# Tuning a nanobody against an ImmA/IrrE metallopeptidase

The target is an ImmA/IrrE family metallo-endopeptidase from Microbacteriaceae, possibly one domain of a larger protein.

The site is largely helical. At its centre, the target's His40, Glu41 and His44 lie near Asp52 and Glu57. Around them are a stretch from Asp11 to Gly14, a patch from Leu94 to Leu97, and Asn83 and His85.

Target sequence: MSIHGSRLDDDLLGMFSPTESRIYFDLRLTPIERRSVIAHELGHAYYGHECDNRANERQANIYAARLLIEPEAYARAEVLSSNAHDIADELGVLEILVSTYREHCLHRVGDTTYTDSRMGAGQWLHRFETAPAHA

Starting nanobody sequence: QVQLVESGGGLVQPRGSLRLSCAASGFILNIQYVSWYRQAPGKEREMVSTIYYSGSSTNYSDSVKGRFTISRDNAKNTVYLHMNSLKPEDTAVYYCNAFTFRTRPWGQGTQVTVSS

Modelled complex:
Amino acid sequence: MSIHGSRLDDDLLGMFSPTESRIYFDLRLTPIERRSVIAHELGHAYYGHECDNRANERQANIYAARLLIEPEAYARAEVLSSNAHDIADELGVLEILVSTYREHCLHRVGDTTYTDSRMGAGQWLHRFETAPAHA
Amino acid sequence: QVQLVESGGGLVQPRGSLRLSCAASGFILNIQYVSWYRQAPGKEREMVSTIYYSGSSTNYSDSVKGRFTISRDNAKNTVYLHMNSLKPEDTAVYYCNAFTFRTRPWGQGTQVTVSS
């Protein structure tokens, strides 16, 4: 698996090429945008997605949210503000990942909030360790 | 991945009102925000208003604050720009634009003309 920065054609910002085992991101992205776009494409790589469809996009969004949003950091940010825009600024991610995290990665039982198991660095590192580190 | 279609432009008298629509289709769960931009003849394209798809925030340029309202109809996947108290200076082609994980698409634009 390799990650490549390029000036992409037209309005493209990111993509995953399964035949090349490569993620492309647009060089014009800000650091926060780049981080979030790459995490989304890593979701496609993690699940082995070969086509675009609604289910695959949902899986990639959930993967990115779990990868980039640590439960303890989220809890601290939410104490300061419940607004998703403010939380995203605090966590350094795009707001769509905060919304995804809330919808798919948090559980409320009574007045207590639980998270799914954090997608561990081990799973993410496992995917990177099996890809060529120095292609 | 995401396609945008604008509608609702036209000719209107000063102090009139108009509602622009931006209908989104495709992988709309990838949309972070939708913005309206406008471009008058001989001028650069400028941001008018932005709405975050989660409903968390809206923003307006100083030139339209208090006169324009941006909103979203979730059931129709459509963003509206409600334009009130229109002035000749609002004459422009209005474009909607979305920011997504994979693309930043533009609509084709809709003409708004405010004449006396």

Residues are numbered sequentially along each chain, not by an antibody scheme. Every structure and binding outcome here is a prediction, with no experimental affinity data behind it. Each variant is built on the incumbent, the best design so far, and compared with it.

## Contacts across the three binding loops

We begin in the binder's CDR2 with serine 56 to histidine. The serine hydrogen-bonds to the target's Glu95, rests against His85 and makes a backbone hydrogen bond to Asn83. The modelled interaction gets much weaker. Histidine keeps no stable contact, suggesting that its ring cannot fit where a small hydroxyl does.

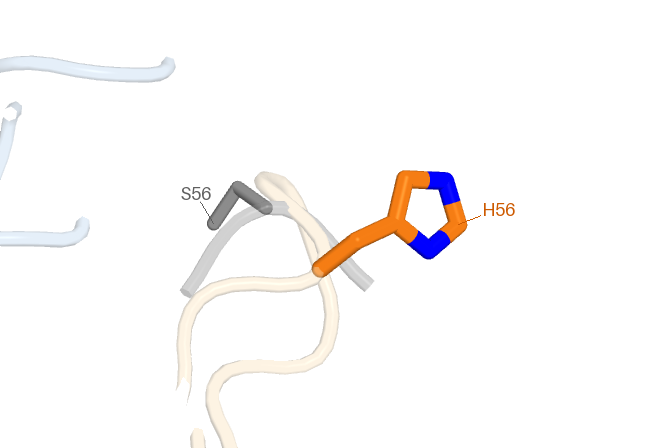
Serine 56 to histidine, with the old binder overlaid on the new pose, the old side chain gray and the new one orange; target residues, blue in close-ups, are too distant to appear. Each close-up shows one of several predicted models, with close polar atoms joined by dashes; only those that persist from model to model count as bonds in the text.

In CDR1, phenylalanine 27 to tryptophan enlarges a ring that lies against the target's Asp52, Asn53, Arg54 and Glu57. This is predicted to impair binding. Tryptophan retains three of those neighbours but loses Asp52, so the larger ring probably sits less snugly.

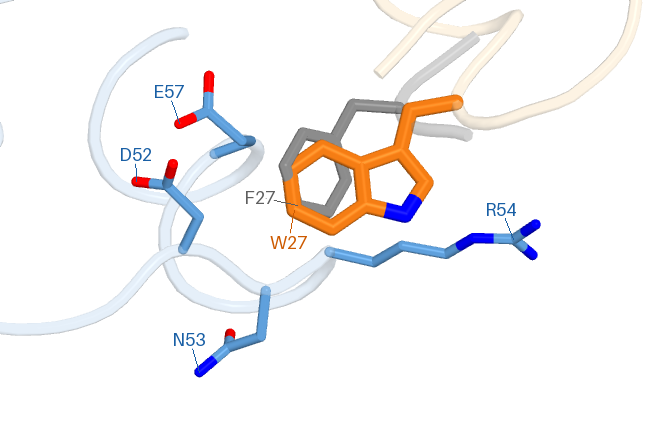
Phenylalanine 27 to tryptophan, beside the target's Asp52, Asn53, Arg54 and Glu57.

The next variant pairs serine 54 to glycine with threonine 103 to isoleucine. The serine hydrogen-bonds to the target's Glu95, while the threonine, in CDR3, only grazes Asp11, Leu12 and Leu13. The pair underperforms badly in silico. Glycine's backbone bonds to the target's Ser99 instead, isoleucine packs against Asp11 and Leu12, and the binder's Arg102 loses its salt bridge to Glu57. The lost polar contacts may outweigh the added packing, but neither substitution can be singled out.

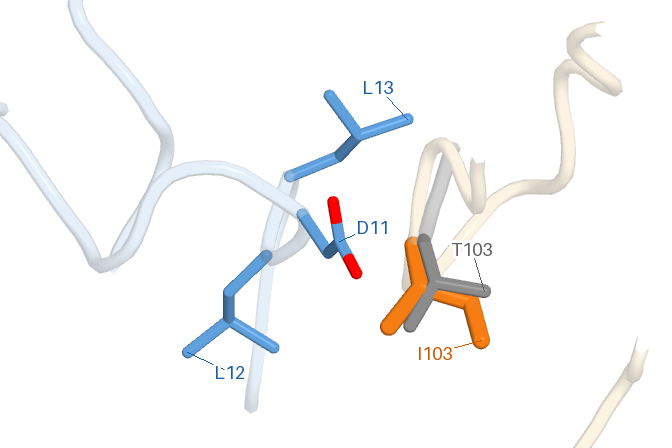
Threonine 103 to isoleucine, with the target's Asp11, Leu12 and Leu13.

Isoleucine 31 to glycine removes a CDR1 side chain that just brushes the target's Ile96. A large drop in affinity is expected, and the variant cannot be placed on the target with confidence. So slight a contact hardly explains this; the isoleucine may help hold the loop in shape.

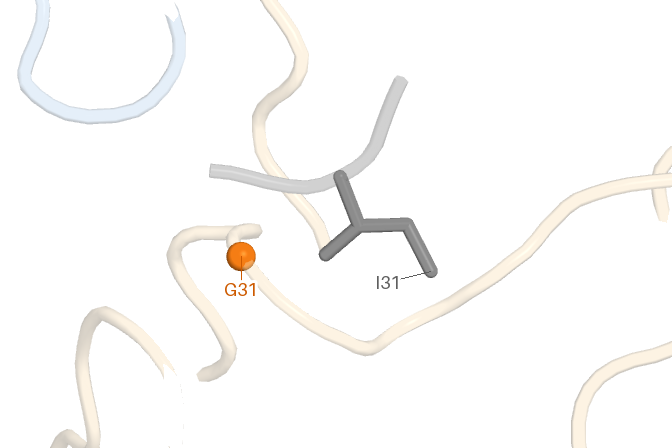
Isoleucine 31 to glycine, overlaid on the earlier design's pose, with no target residue near enough to draw.

Arginine 102 to lysine keeps a positive charge in CDR3. The arginine forms salt bridges with the target's Glu41, Asp52 and Glu57, lies against His40 and His44, and pairs backbones with Leu13. The modelled interaction weakens. Lysine preserves the backbone bond and the bridges to Glu41 and Asp52, but loses Glu57 and both histidines. Arginine's broad, flat guanidinium group can probably serve more partners at once than a single amine can.

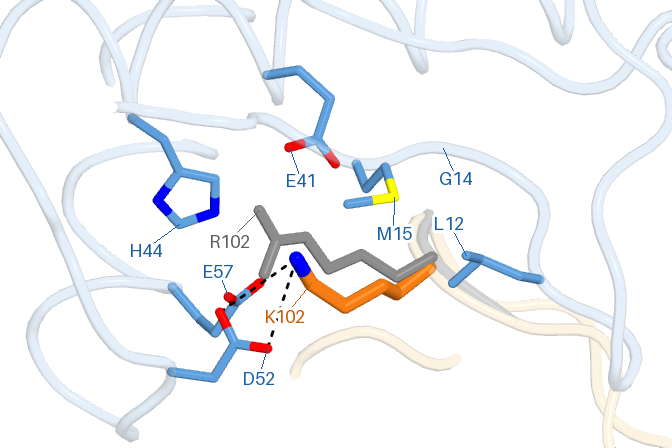
Arginine 102 to lysine, among target residues including Glu41, His44, Asp52 and Glu57.

## CDR1 and the neighbouring helices

Phenylalanine 27 to aspartate puts a charge in place of the ring that covers the target's Asp52, Asn53, Arg54 and Glu57. This is predicted to impair binding severely. Aspartate makes no lasting contact. It offers little packing surface, and the target's two acids may repel it despite the nearby arginine.

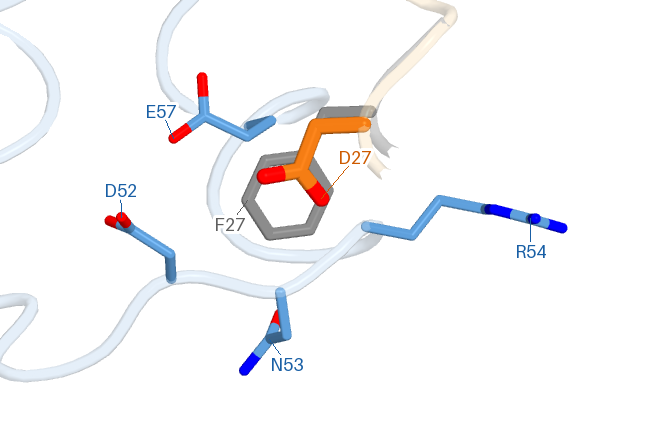
Phenylalanine 27 to aspartate, with the target's Asp52, Asn53, Arg54 and Glu57.

Next door, isoleucine 28 to aspartate changes a binder residue with no persistent target contact. The variant falls far behind the incumbent in silico. Aspartate makes no steady contact either, but the binder's Phe27 comes away from the target's Asn53, Arg54 and Glu57. The effect looks indirect, perhaps through a change in loop shape.

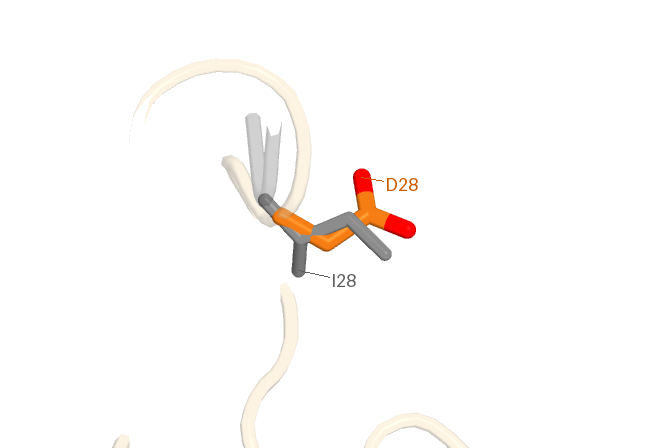
Isoleucine 28 to aspartate, with the old binder overlaid on the new pose and no target residue close enough to show.

Glutamine 32 to asparagine shortens a side chain that rests on the target's Leu94. The modelled interaction gets much stronger, and this variant becomes the incumbent. Asparagine packs against both Leu94 and Ile96 and hydrogen-bonds to the backbone of Glu95 and Ile96. The binder's Arg102 also gains a backbone bond to the target's Gly14, while its Phe101 loses touch with Val37. Removing one methylene apparently sets the amide at the right distance from the target's main chain.

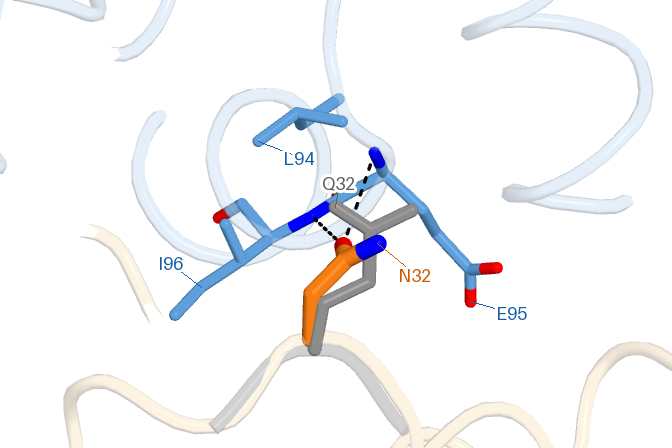
Glutamine 32 to asparagine, beside the target's Leu94, Glu95 and Ile96.

With Asn32 in place, asparagine 30 to glutamine lengthens a binder amide that hydrogen-bonds to the target's Glu57 and Asn61. This is expected to reduce affinity. Glutamine holds Glu57 but misses Asn61, and the binder's Gly26 and Phe27 both let go of the target's Arg54. The extra length probably nudges the loop out of position.

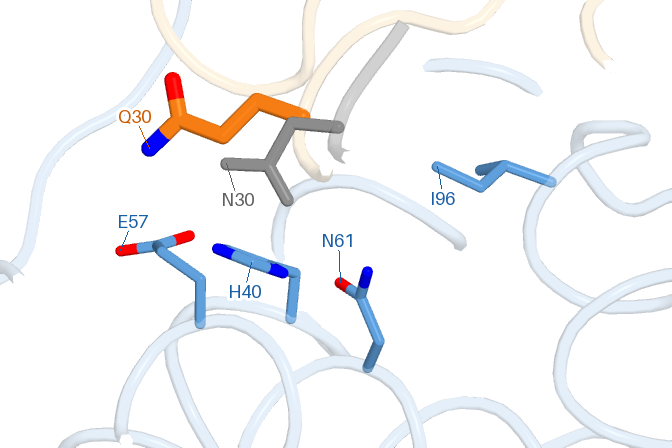
Asparagine 30 to glutamine, with the target's His40, Glu57, Asn61 and Ile96.

Another variant combines leucine 29 to threonine with asparagine 30 to lysine. The leucine packs against the target's Glu57 and Arg58, next to the asparagine's bonds to Glu57 and Asn61. Predicted binding suffers greatly. Threonine keeps Glu57 and bonds to Asn61, while lysine turns to the target's Ile96 and forms a salt bridge with Glu103. The binder's Ile28 takes over contacts from Phe27, suggesting an unfavourable shift of the loop that either substitution could cause.

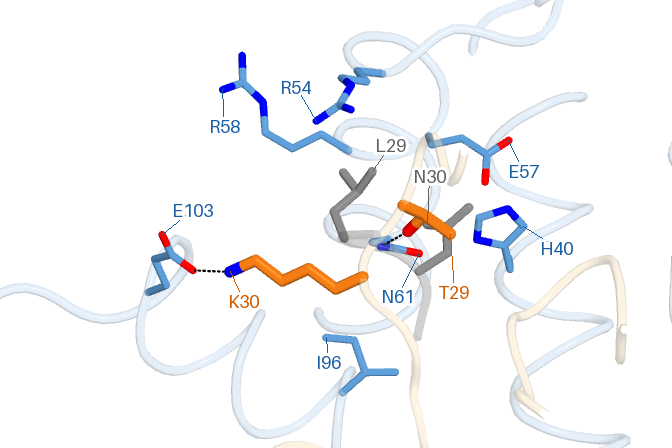
Leucine 29 to threonine and asparagine 30 to lysine, with target residues including Glu57, Arg58, Asn61, Ile96 and Glu103.

Asparagine 30 to serine offers the target's Glu57 and Asn61 a shorter polar partner. It underperforms by a wide margin in silico. Serine only skims Glu57 and Ile96, and the binder's Leu29 loses its packing. With longer and shorter residues both losing ground, asparagine seems to have the reach needed to bridge its two partners.

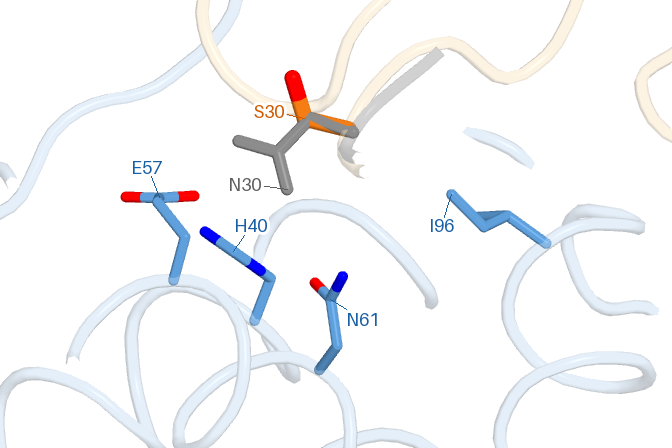
Asparagine 30 to serine, near the target's His40, Glu57, Asn61 and Ile96.

## CDR3 and the centre of the site

Serine 56 to asparagine comes together with arginine 102 to tyrosine. The serine contacts the target's Asn83, His85 and Glu95, and the arginine bridges Glu41, Asp52 and Glu57. The modelled interaction is far weaker. Asparagine makes only a glancing contact with Asn83. Tyrosine hydrogen-bonds to His40, His44 and Glu57, but cannot form salt bridges. Both losses plausibly contribute, in unknown shares.

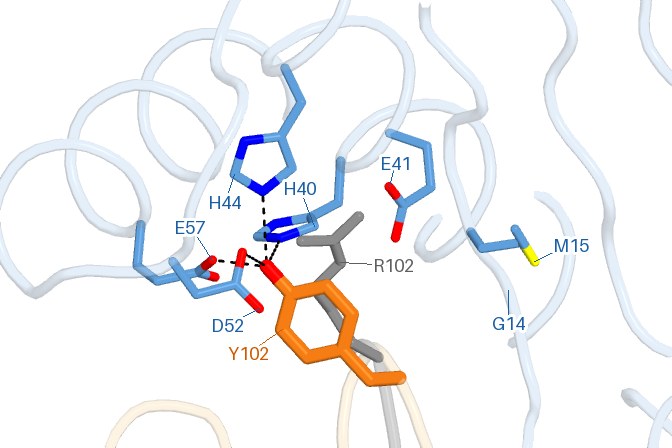
Arginine 102 to tyrosine, among target residues including His40, Glu41, His44, Asp52 and Glu57.

Leucine 29 to glutamate, with arginine 102 to proline, replaces the binder's packing against the target's Glu57 and Arg58 as well as its charge at the acidic cluster. The combination is expected to reduce affinity sharply. Glutamate finds a salt bridge to the target's Arg54, while proline keeps only the backbone bond to Leu13. The new ion pair probably cannot repay what both positions give up.

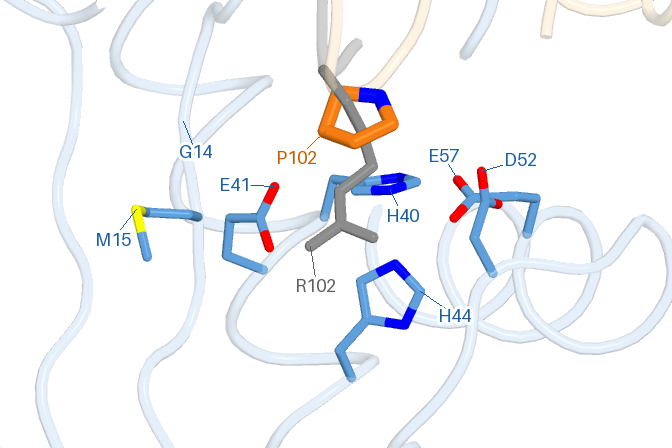
Arginine 102 to proline, with target residues including Gly14, His40, Glu41, Asp52 and Glu57.

Threonine 103 to serine trims a methyl from a binder residue in faint contact with the target's Asp11, Leu12 and Leu13. Predicted binding is essentially unchanged, and the incumbent stays. Serine touches the same residues just as lightly, so the methyl appears to contribute little.

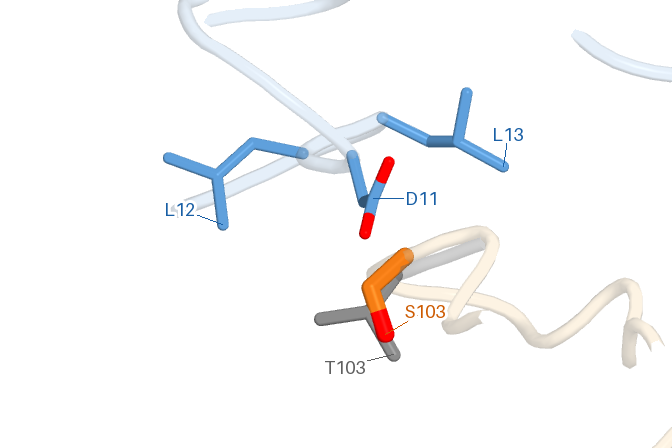
Threonine 103 to serine, beside the target's Asp11, Leu12 and Leu13.

The next pairing is leucine 29 to histidine and phenylalanine 101 to tryptophan. The leucine lies on the target's Glu57 and Arg58, and the phenylalanine sits in a pocket formed by Ser36, His40, Asn61, Leu94, Ile96 and Leu97. This variant underperforms in silico. Histidine moves to Arg54, while tryptophan adds packing on Val37 and hydrogen bonds to His40 and Asn61. However, the binder's Asn30 loses its bond to Asn61, and Asn32 its bond to Glu95. Either substitution might be displacing CDR1.

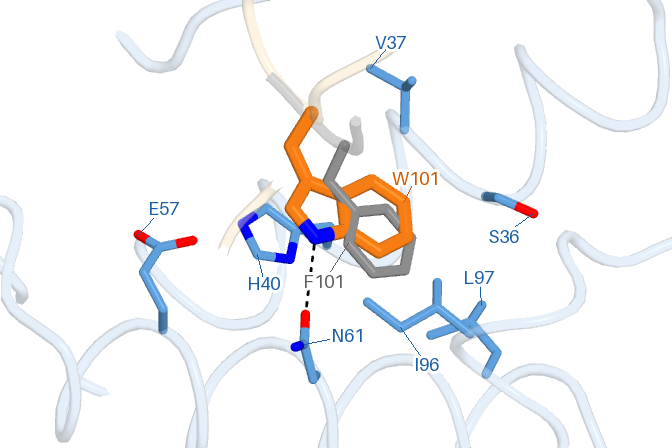
Phenylalanine 101 to tryptophan, with target residues including Val37, His40, Asn61, Ile96 and Leu97.

Phenylalanine 101 to leucine changes the occupant of that same pocket, accompanied by threonine 103 to serine beside the target's Asp11, Leu12 and Leu13. The pair is predicted to improve binding and becomes the incumbent. Leucine packs against Ser36, His40, Ile96 and Leu97, giving up Asn61 and Leu94, while serine's contacts remain faint. Because serine alone made no real difference, leucine is the likelier cause. The contacts do not explain the gain, though a smaller hydrophobic side chain may fit with less strain.

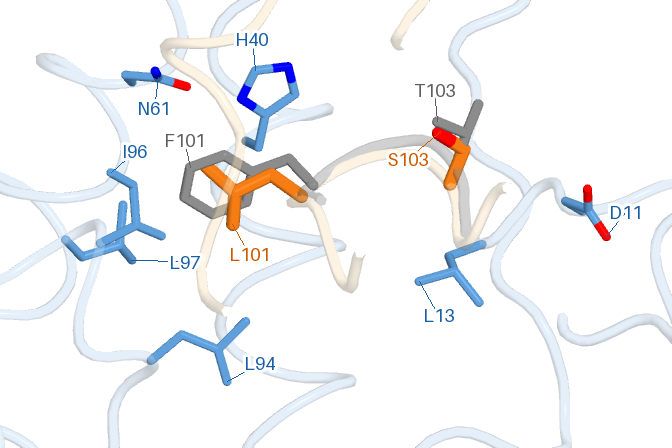
Phenylalanine 101 to leucine and threonine 103 to serine, with target residues including Asp11, Leu13, His40, Ile96 and Leu97.

On this background, arginine 104 to methionine removes the charge from a binder residue that pairs backbones with the target's Asp11 and leans on Leu13. The modelled interaction holds about level, so arginine is retained. Methionine reproduces both contacts, suggesting that the main chain and a long side chain matter more here than charge.

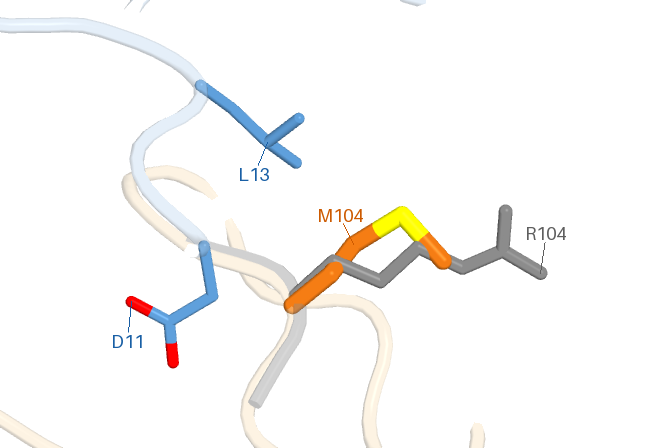
Arginine 104 to methionine, beside the target's Asp11 and Leu13.

Leucine 101 to aspartate introduces an acid where the binder packs against the target's Ser36, His40, Ile96 and Leu97. The expected loss of affinity is large. Aspartate bonds to Asn61, but gives up the packing and sits close to the like-charged Glu57, which also loses its bond to the binder's Asn30. Repulsion and an unfilled pocket are the likely reasons.

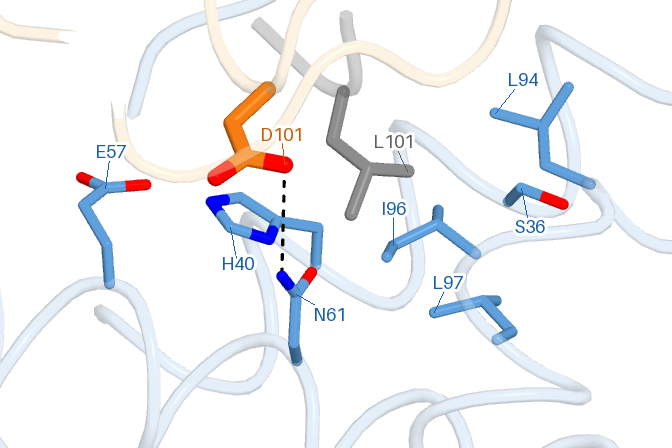
Leucine 101 to aspartate, with target residues including His40, Glu57, Asn61, Ile96 and Leu97.

## The whole interface

The best design carries glutamine 32 to asparagine, phenylalanine 101 to leucine and threonine 103 to serine. It far outperforms the starting nanobody in silico, and its interface is predicted with confidence.

Final nanobody sequence: QVQLVESGGGLVQPRGSLRLSCAASGFILNINYVSWYRQAPGKEREMVSTIYYSGSSTNYSDSVKGRFTISRDNAKNTVYLHMNSLKPEDTAVYYCNAFTLRSRPWGQGTQVTVSS

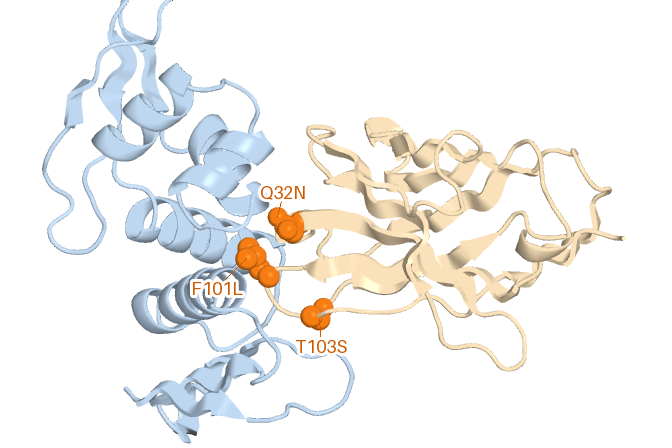
The final complex, with the target pale blue, the binder pale orange and the side chains that differ from the start as orange spheres.

In CDR3, the predictions favor arginine at binder position 102, facing the target's Glu41, Asp52 and Glu57, and a medium-sized hydrophobic residue such as leucine at 101, against Ile96 and Leu97. Position 103 accepts serine or threonine, and 104 accepts arginine or methionine.

In CDR1, they favor phenylalanine at 27, asparagine at 30 to bridge the target's Glu57 and Asn61, and asparagine at 32 to reach the backbone of Glu95 and Ile96. In CDR2, a small hydroxyl at 56 suits the target's Glu95. The binder's Leu29 and Ser54 also look worth keeping, though they were only changed alongside other residues.

The predictions argue against aspartate at binder positions 27, 28 and 101, extra bulk at 27 and 56, and a change of length at 30. They also favor leaving the binder's Ile28 and Ile31 alone, since both may support CDR1 while making almost no contact with the target.